Side-chain swaps in a minibinder against a DUF6998 domain-containing protein

Target, a DUF6998 domain-containing protein: MEDMIDRLKRMEDGDLVRLYGAWYEEMKTRGIVRTRNIVGEVGEYYAVETYRDNPSFPDLEISRVSMKHFDATSQDGRRYSVKTVTSTSTGVFYGLNAPGEEKEEEHLFDHLILVRLNKDYTLAGVYEMDWSTFLELKSWHSRMGAWKVSVNKNVLSRCVRVDILEGHHGVN

Starting binder: MEDLEDYLNSDEFSNIGQVDMFLKKNKSELEKKFGDEFKYEALYILEEFGDSFGNYTAEDLKEFKEKMLKLYKKYKSQ

A model of the two together, with the target as the first chain:
């Protein structure tokens, strides 16, 4: 890994651009990414892997239907939105009622998965909250006109850690 | 249904979330008029700009509007 990083720093721009294409195609071939939205797809990869490795949680399957407001399902039909976080907030959520609307909220997914990444794309943590907790914790991004989740200590304390195996703390 | 081009060019348009609400409100009519492909491409543009945390600017909104107008005009001309 370190030798590869040093090689990247020494590459000429034209070669680096061509390497980007080759790297992207290899990830497509391996099924890690499906579209140009690489950050989100890397987060989905980590979510699937983390849930698969934790026997307390169901295995996930990435949704192939792009018209839905969720990204994955479990075998028992639960629906998961997956948000990749490299900073202090998620991207925005679409399809929700605006602030002050009296309409009943459409149930768009059952769980939110927060996948936190370090700057080098290594995994920092995987967290899950349910729909009712999401509705409670979402906040309005006025400039974008949509809801988001601020990923802070309070929010994370309301989540279950998926990347920590249950054998340490089964009861609290 | 309001025309999306007219909406995007109006003084009422001020943020990307308004387009999400427009698509939600007019879902059935847009599906009948343009099919599923318009929805996929529109959602893709929304997702591109939905990740602009803390750096969302007037220039981002202008770029979003230009992309969305280009997409809508493509489907109108079919």
């Amino acid at each position: 890994m370190e030798d590869m990083i040093d090689r990247l720093k020494r590459m000429e721009d034209g070669d680096l651009v061509r390497l980007y294409g080759a790297w992207y195609e290899e990830m497509k071939t391996r099924g890690i990414v499906r579209t140009r939205n690489i950050v989100g797809e890397v987060g989905e990869y980590y979510a699937v892997e983390t849930y698969r490795d934790n026997p307390s949680f169901p295995d996930l399957e990435i949704s192939r239907v792009s018209m839905k407001h969720f990204d994955a399902t479990s075998q028992d039909g639960r629906r998961y939105s997956v948000k990749t976080v490299t900073s202090t907030s998620t991207g925005v959520f679409y399809g929700l009622n605006a602030p002050g609307e009296e309409k009943e909220e459409e149930h768009l997914f059952d769980h939110l998965i927060l996948v936190r990444l370090n700057k080098d794309y290594t995994l920092a943590g995987v967290y899950e909250m349910d729909w009712s907790t999401f509705l409670e914790l979402k906040s309005w991004h006025s400039r974008m006109g949509a809801w988001k989740v601020s990923v802070n200590k309070n929010v994370l304390s309301r989540c279950v850690r998926v990347d920590i195996l249950e054998g340490h703390h089964g009861v609290n | 249904m309001e025309d999306l081009e007219d909406y995007l060019n109006s003084d009422e348009f001020s943020n990307i979330g308004q387009v999400d609400m427009f698509l939600k409100k007019n879902k059935s009519e847009l599906e009948k008029k343009f099919g599923d492909e318009f929805k996929y491409e529109a959602l893709y543009i929304l997702e591109e700009f939905g990740d602009s945390f803390g750096n969302y600017t007037a220039e981002d909104l202008k770029e979003f509007k230009e992309k969305m107008l280009k997409l809508y005009k493509k489907y109108k001309s079919q």

All structures and binding effects described here are computed, not measured.

Step 1. D20T/L43K/L46G is predicted to render the binder far less potent than the starting design, which remains the current lead. In that design, D20 on helix 2 and L46 on helix 3 rest against target Y94, D20 hydrogen-bonds to the target G95 backbone, and L43 meets target M67. The variant has no reliable placement on the target, perhaps because several supports change together.

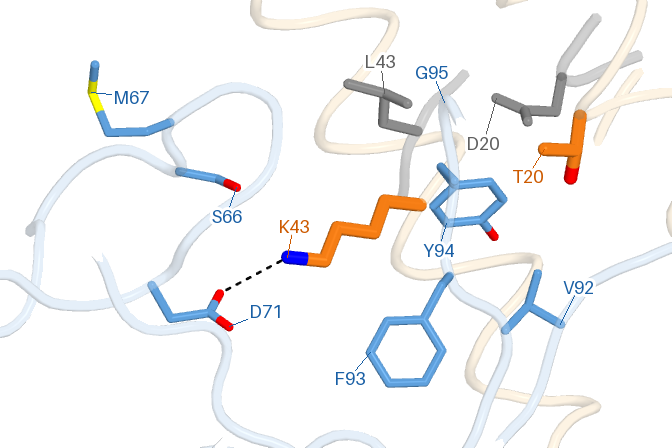
D20T and L43K near target M67, Y94 and G95, with old side chains gray, new ones orange and target residues blue. In every panel, a dashed line is a polar contact in that particular model; the description keeps to bonds found in a majority of the models.

Step 2. The expectation for N15H/E47L/D51H is that it weakens binding greatly. In the current lead, loop residue N15 lies against target M144 and G145, while E47 and D51 on helix 3 only graze the surface around target N37. No trustworthy bound structure emerges, and the old contacts do not single out a cause.

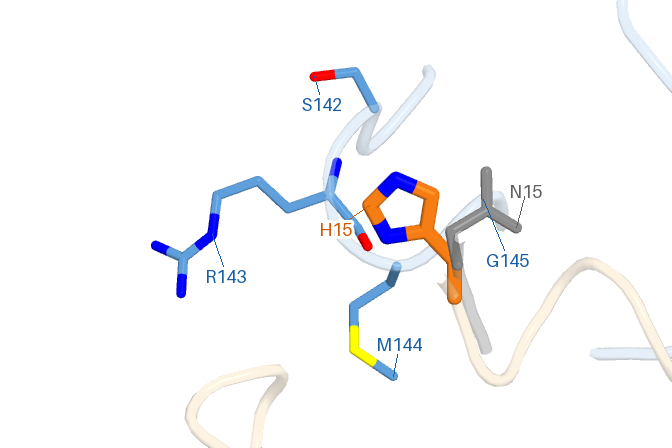
N15H beside target M144 and G145.

Step 3. In the N15A/Y56F variant, the binder's modelled hold is stronger, and this becomes the current lead. Both loop positions shed polar groups and stay against target M144, while A15 gives up packing with target G145 and F56 with target R143. Nonpolar neighbors plausibly suit the methionine, although neither swap can be credited separately.

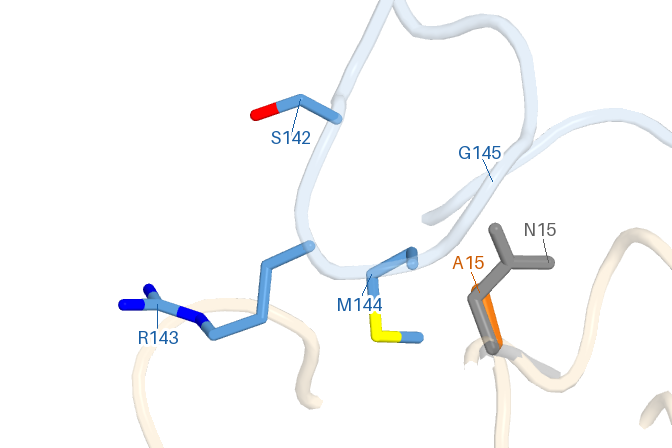
N15A alongside target residues S142 to G145.

Step 4. With D20L/K24I/F56Y, predicted binding gets much worse, and no dependable complex forms. Leucine and isoleucine cannot reproduce the side-chain hydrogen bonds that binder D20 and K24 make to the target G95 backbone, or that of K24 to target N97. These helix 2 losses seem likelier causes than F56Y, which restores a starting residue.

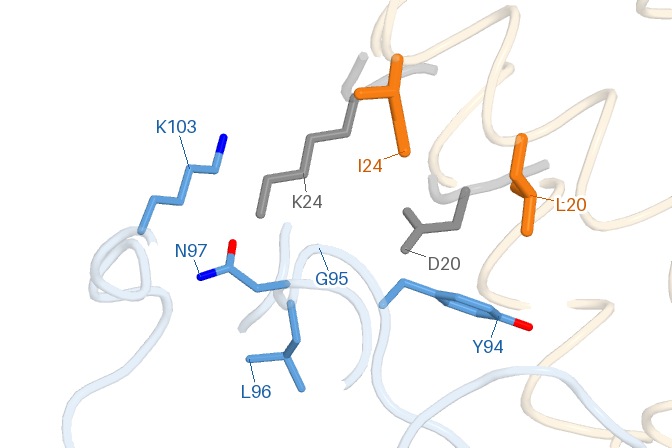
K24I and D20L, overlaid on the earlier design's pose, near target Y94, G95 and N97.

Step 5. The computed outcome of K24I/F56Y/D60E for target engagement is a large loss, with the binder's position left uncertain. Binder D60, on helix 4, has no consistent target contact to lose. Since D20 is intact here, suspicion falls on removing the hydrogen bonds of K24, though that swap is not isolated.

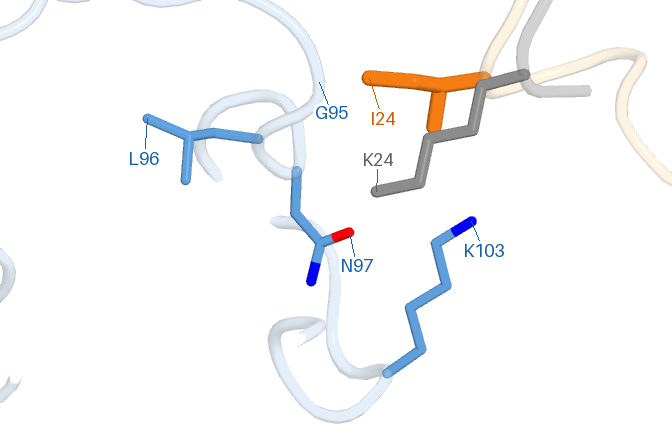
K24I near target G95, L96 and N97.

Step 6. Checked in silico, G50F/G54Q looks like a major downgrade, with no credible docking arrangement. In the current lead, G50 on helix 3 forms a main-chain hydrogen bond with the backbone of target V92, and loop residue G54 brushes target R143. A phenyl ring at position 50 probably obstructs this close approach of the backbones.

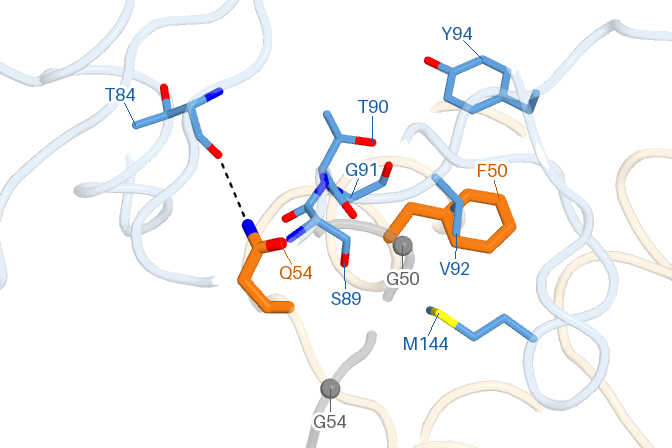
G50F and G54Q with target T90, G91, V92 and M144.

Step 7. M21R/K24R/G54D is predicted to make the binder more potent, and all three swaps enter the current lead. On helix 2, R21 keeps the methionine's contact with target A98, loses that with target W140 and adds a hydrogen bond to the target G145 backbone. R24 stays against target G95, trading hydrogen bonds with target G95 and N97 for one to the target L96 backbone. Binder D54 gains a hydrogen bond to target S87. The new polar links may jointly explain the gain.

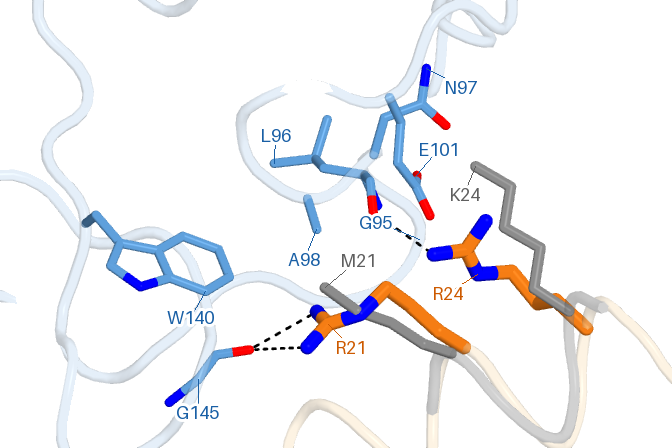
M21R and K24R among target G95, L96, A98, W140 and G145.

Step 8. L43W/E47F is expected to leave binding about unchanged and is not carried forward. On helix 3, W43 reaches target H69 and Y94 as well as M67, while F47, like the glutamate before it, only skims the target. The broader aromatic contact brings no evident net benefit.

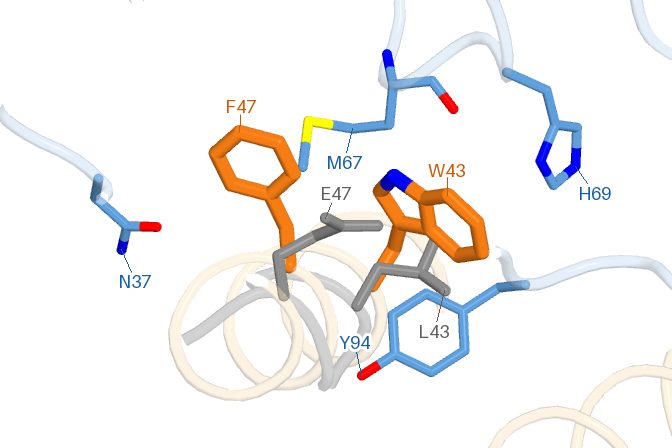
L43W and E47F near target N37, M67, H69 and Y94.

Step 9. In the A15N/Y40K variant, the computed hold on the target is much the same, so the current lead stands. Binder N15 regains contact with target G145, and position 40 on helix 3 shifts from target M67 to S66. Elsewhere, binder E63 gains a salt bridge with target R36, while binder I16 loses its backbone hydrogen bond with target M144. These changes may offset one another.

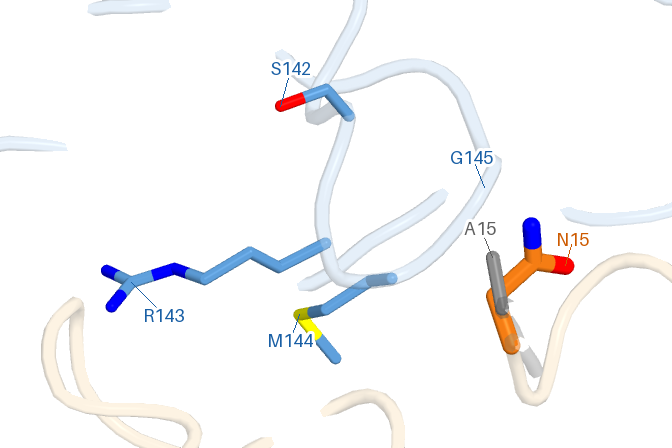
A15N next to target M144 and G145.

Step 10. As for I16L/R24E/D54G, modelled binding gets far worse. Binder L16 still touches target M144 and adds Y94, but G54 loses the hydrogen bond to target S87. Binder E24 leaves target G95 and L96 for a salt bridge with target K68. Binder K39 also parts from target M67 as binder F53 meets target V39, suggesting a shift into a less favorable position.

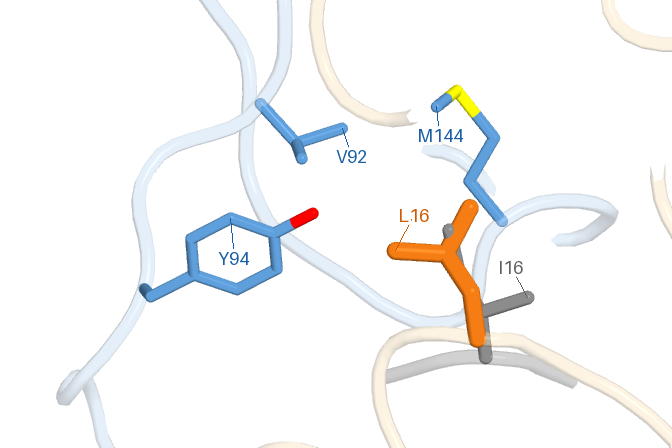
I16L with target V92, Y94 and M144.

Step 11. The predicted result of R24V/F49I is a steep loss of engagement, without a reliable bound structure. Binder F49, on helix 3, has only marginal contact with target M144 beforehand. The likelier cause is at position 24, where a short, nonpolar valine cannot replace the arginine's hydrogen bond to the target L96 backbone.

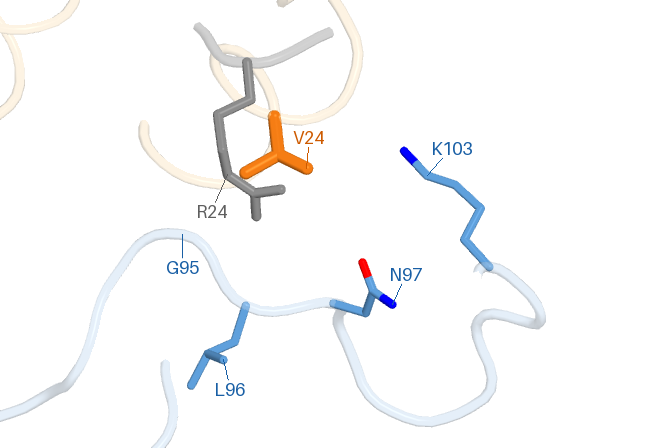
R24V beside target G95, L96 and K103.

Step 12. Assessed computationally, G17W/E47H/D51Q appears to be a severe downgrade, and the binder cannot be placed with confidence. In the current lead, G17 on helix 2 bonds backbone to backbone with target M144, whereas E47 and D51 touch the target only lightly. There is probably no room for tryptophan where the main chains meet.

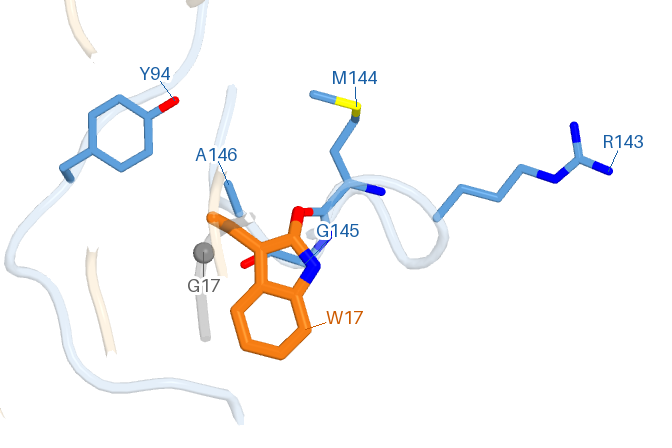
G17W near target Y94, M144 and G145.

Step 13. By prediction, S14T/F53A renders the binder more potent, and the variant becomes the current lead. Both positions lie in loops. T14, like the serine, merely brushes target R143. F53 has only glancing contact with target T90 and G91, whereas A53 hydrogen-bonds through its backbone to target H141. Removing the ring may let the loop settle closer, though a contribution from T14 cannot be excluded.

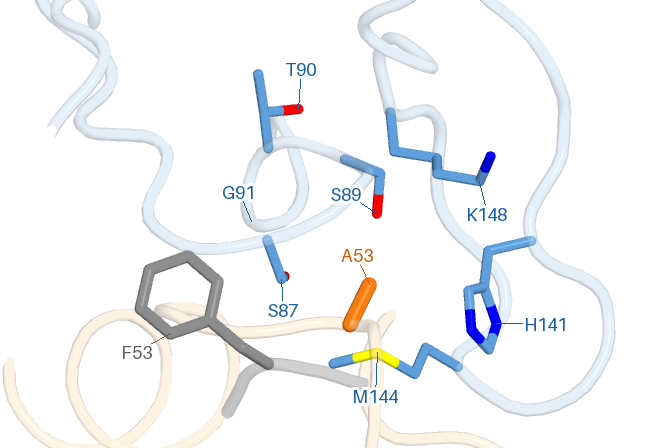
F53A with target T90, G91 and H141.

Step 14. The expectation for I16W/L46H is much weaker binding. On helix 2, W16 retains its contacts with target M144 and extends to target V92 and A146. Binder H46 still lies against target Y94 but loses the backbone hydrogen bond to it. Binder L43 now meets Y94, and binder A15 leaves M144. The larger or more polar side chains may disturb the fit despite the added packing.

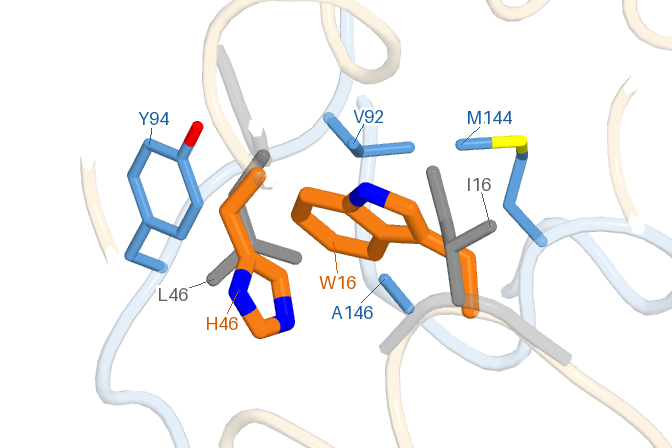
I16W and L46H among target V92, Y94, M144 and A146.

Step 15. In the I16D/S52H variant, the predicted hold is far weaker. Binder D16 keeps both the backbone hydrogen bond and the packing with target M144, and loop position 52 loses only faint contacts with target G91 and M144. The contacts do not explain so large a drop; the cost of burying a charge beside methionine is one possibility.

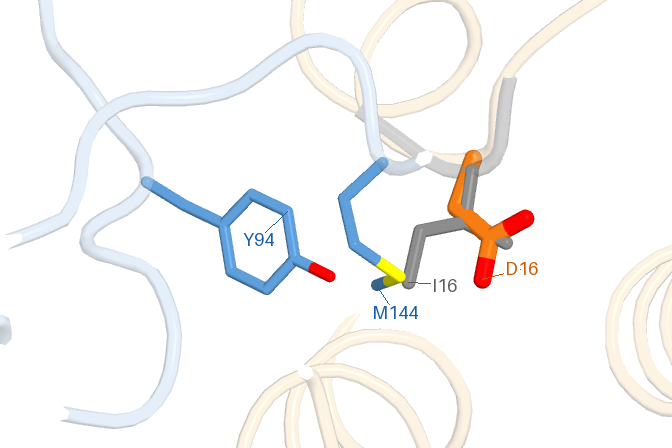
I16D near target Y94 and M144.

Step 16. Turning to A15D/G17Y, computed binding gets much worse, and no convincing complex results. In the current lead, A15 rests on target M144 and G17 hydrogen-bonds to its backbone. As in step 12, a ring replacing glycine may force the chains apart, and the aspartate may also be unwelcome beside the nonpolar methionine.

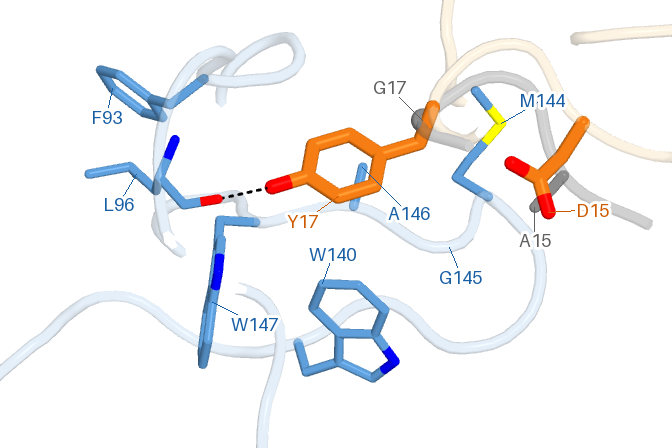
G17Y and A15D near target W140, M144 and G145.

Step 17. The modelled outcome of Y40D/Y44E/F56L is a loss of engagement, and the current lead stays. Binder D40 keeps contact with target M67 and adds a hydrogen bond to target S66, while E44 on helix 3 loses slight contacts with target T35 and R36. Binder L56 preserves the backbone hydrogen bond to target R143 and the packing against target M144, which binder A53 now also touches. These largely retained contacts offer no clear explanation.

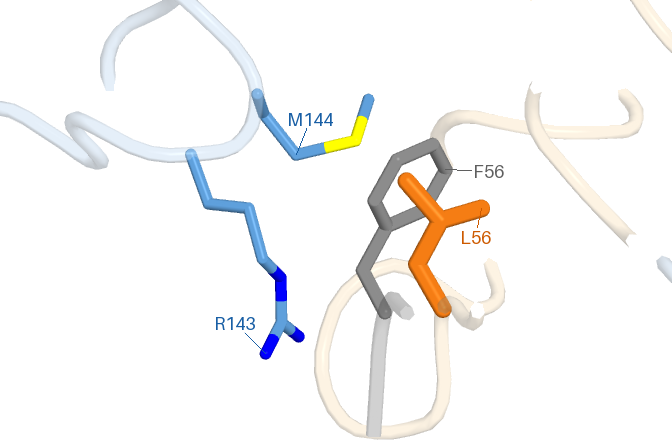
F56L beside target R143 and M144.

The best design overall is that of step 13, which carries S14T/N15A/M21R/K24R/F53A/G54D/Y56F and is predicted to bind far better than the start, with a confidently modelled interface.

Final binder: MEDLEDYLNSDEFTAIGQVDRFLRKNKSELEKKFGDEFKYEALYILEEFGDSADNFTAEDLKEFKEKMLKLYKKYKSQ

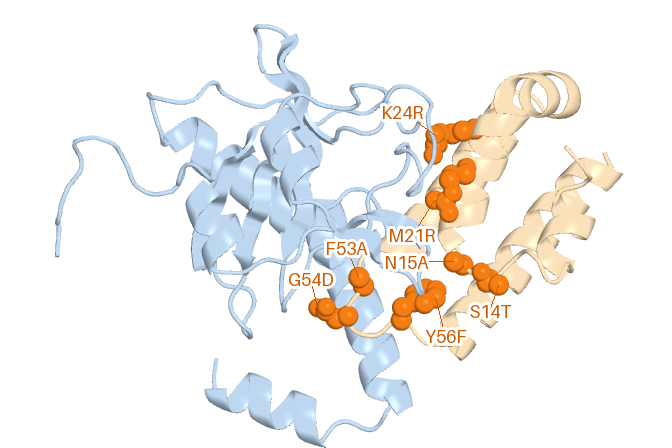
The whole final complex, with the target pale blue, the binder pale orange and side chains that differ from the start as orange spheres.

The predictions favor a binder that surrounds target M144 with nonpolar side chains, here A15, I16 and F56, although asparagine is tolerated at 15. They favor glycine at binder positions 17 and 50, where the main chain bonds to the backbones of target M144 and V92. Binder D20 and L46 hold the region around target Y94, and binder K39, Y40 and L43 cover target M67, with some latitude for lysine at 40 and tryptophan at 43.

Around this core, the favored design places long hydrogen-bond donors, R21 and R24, against the target backbone at G145 and L96. It also has a small residue at 53, whose backbone reaches target H141, and aspartates at 51 and 54, the first bonding to target N37 and the second to target S87 and T88.

The predictions argue against bulky residues at 17 or 50, charge or a large ring at 16, nonpolar or acidic residues at 24, and replacement of binder D20 or L46. Because every step combines swaps, each of these positional preferences remains an inference.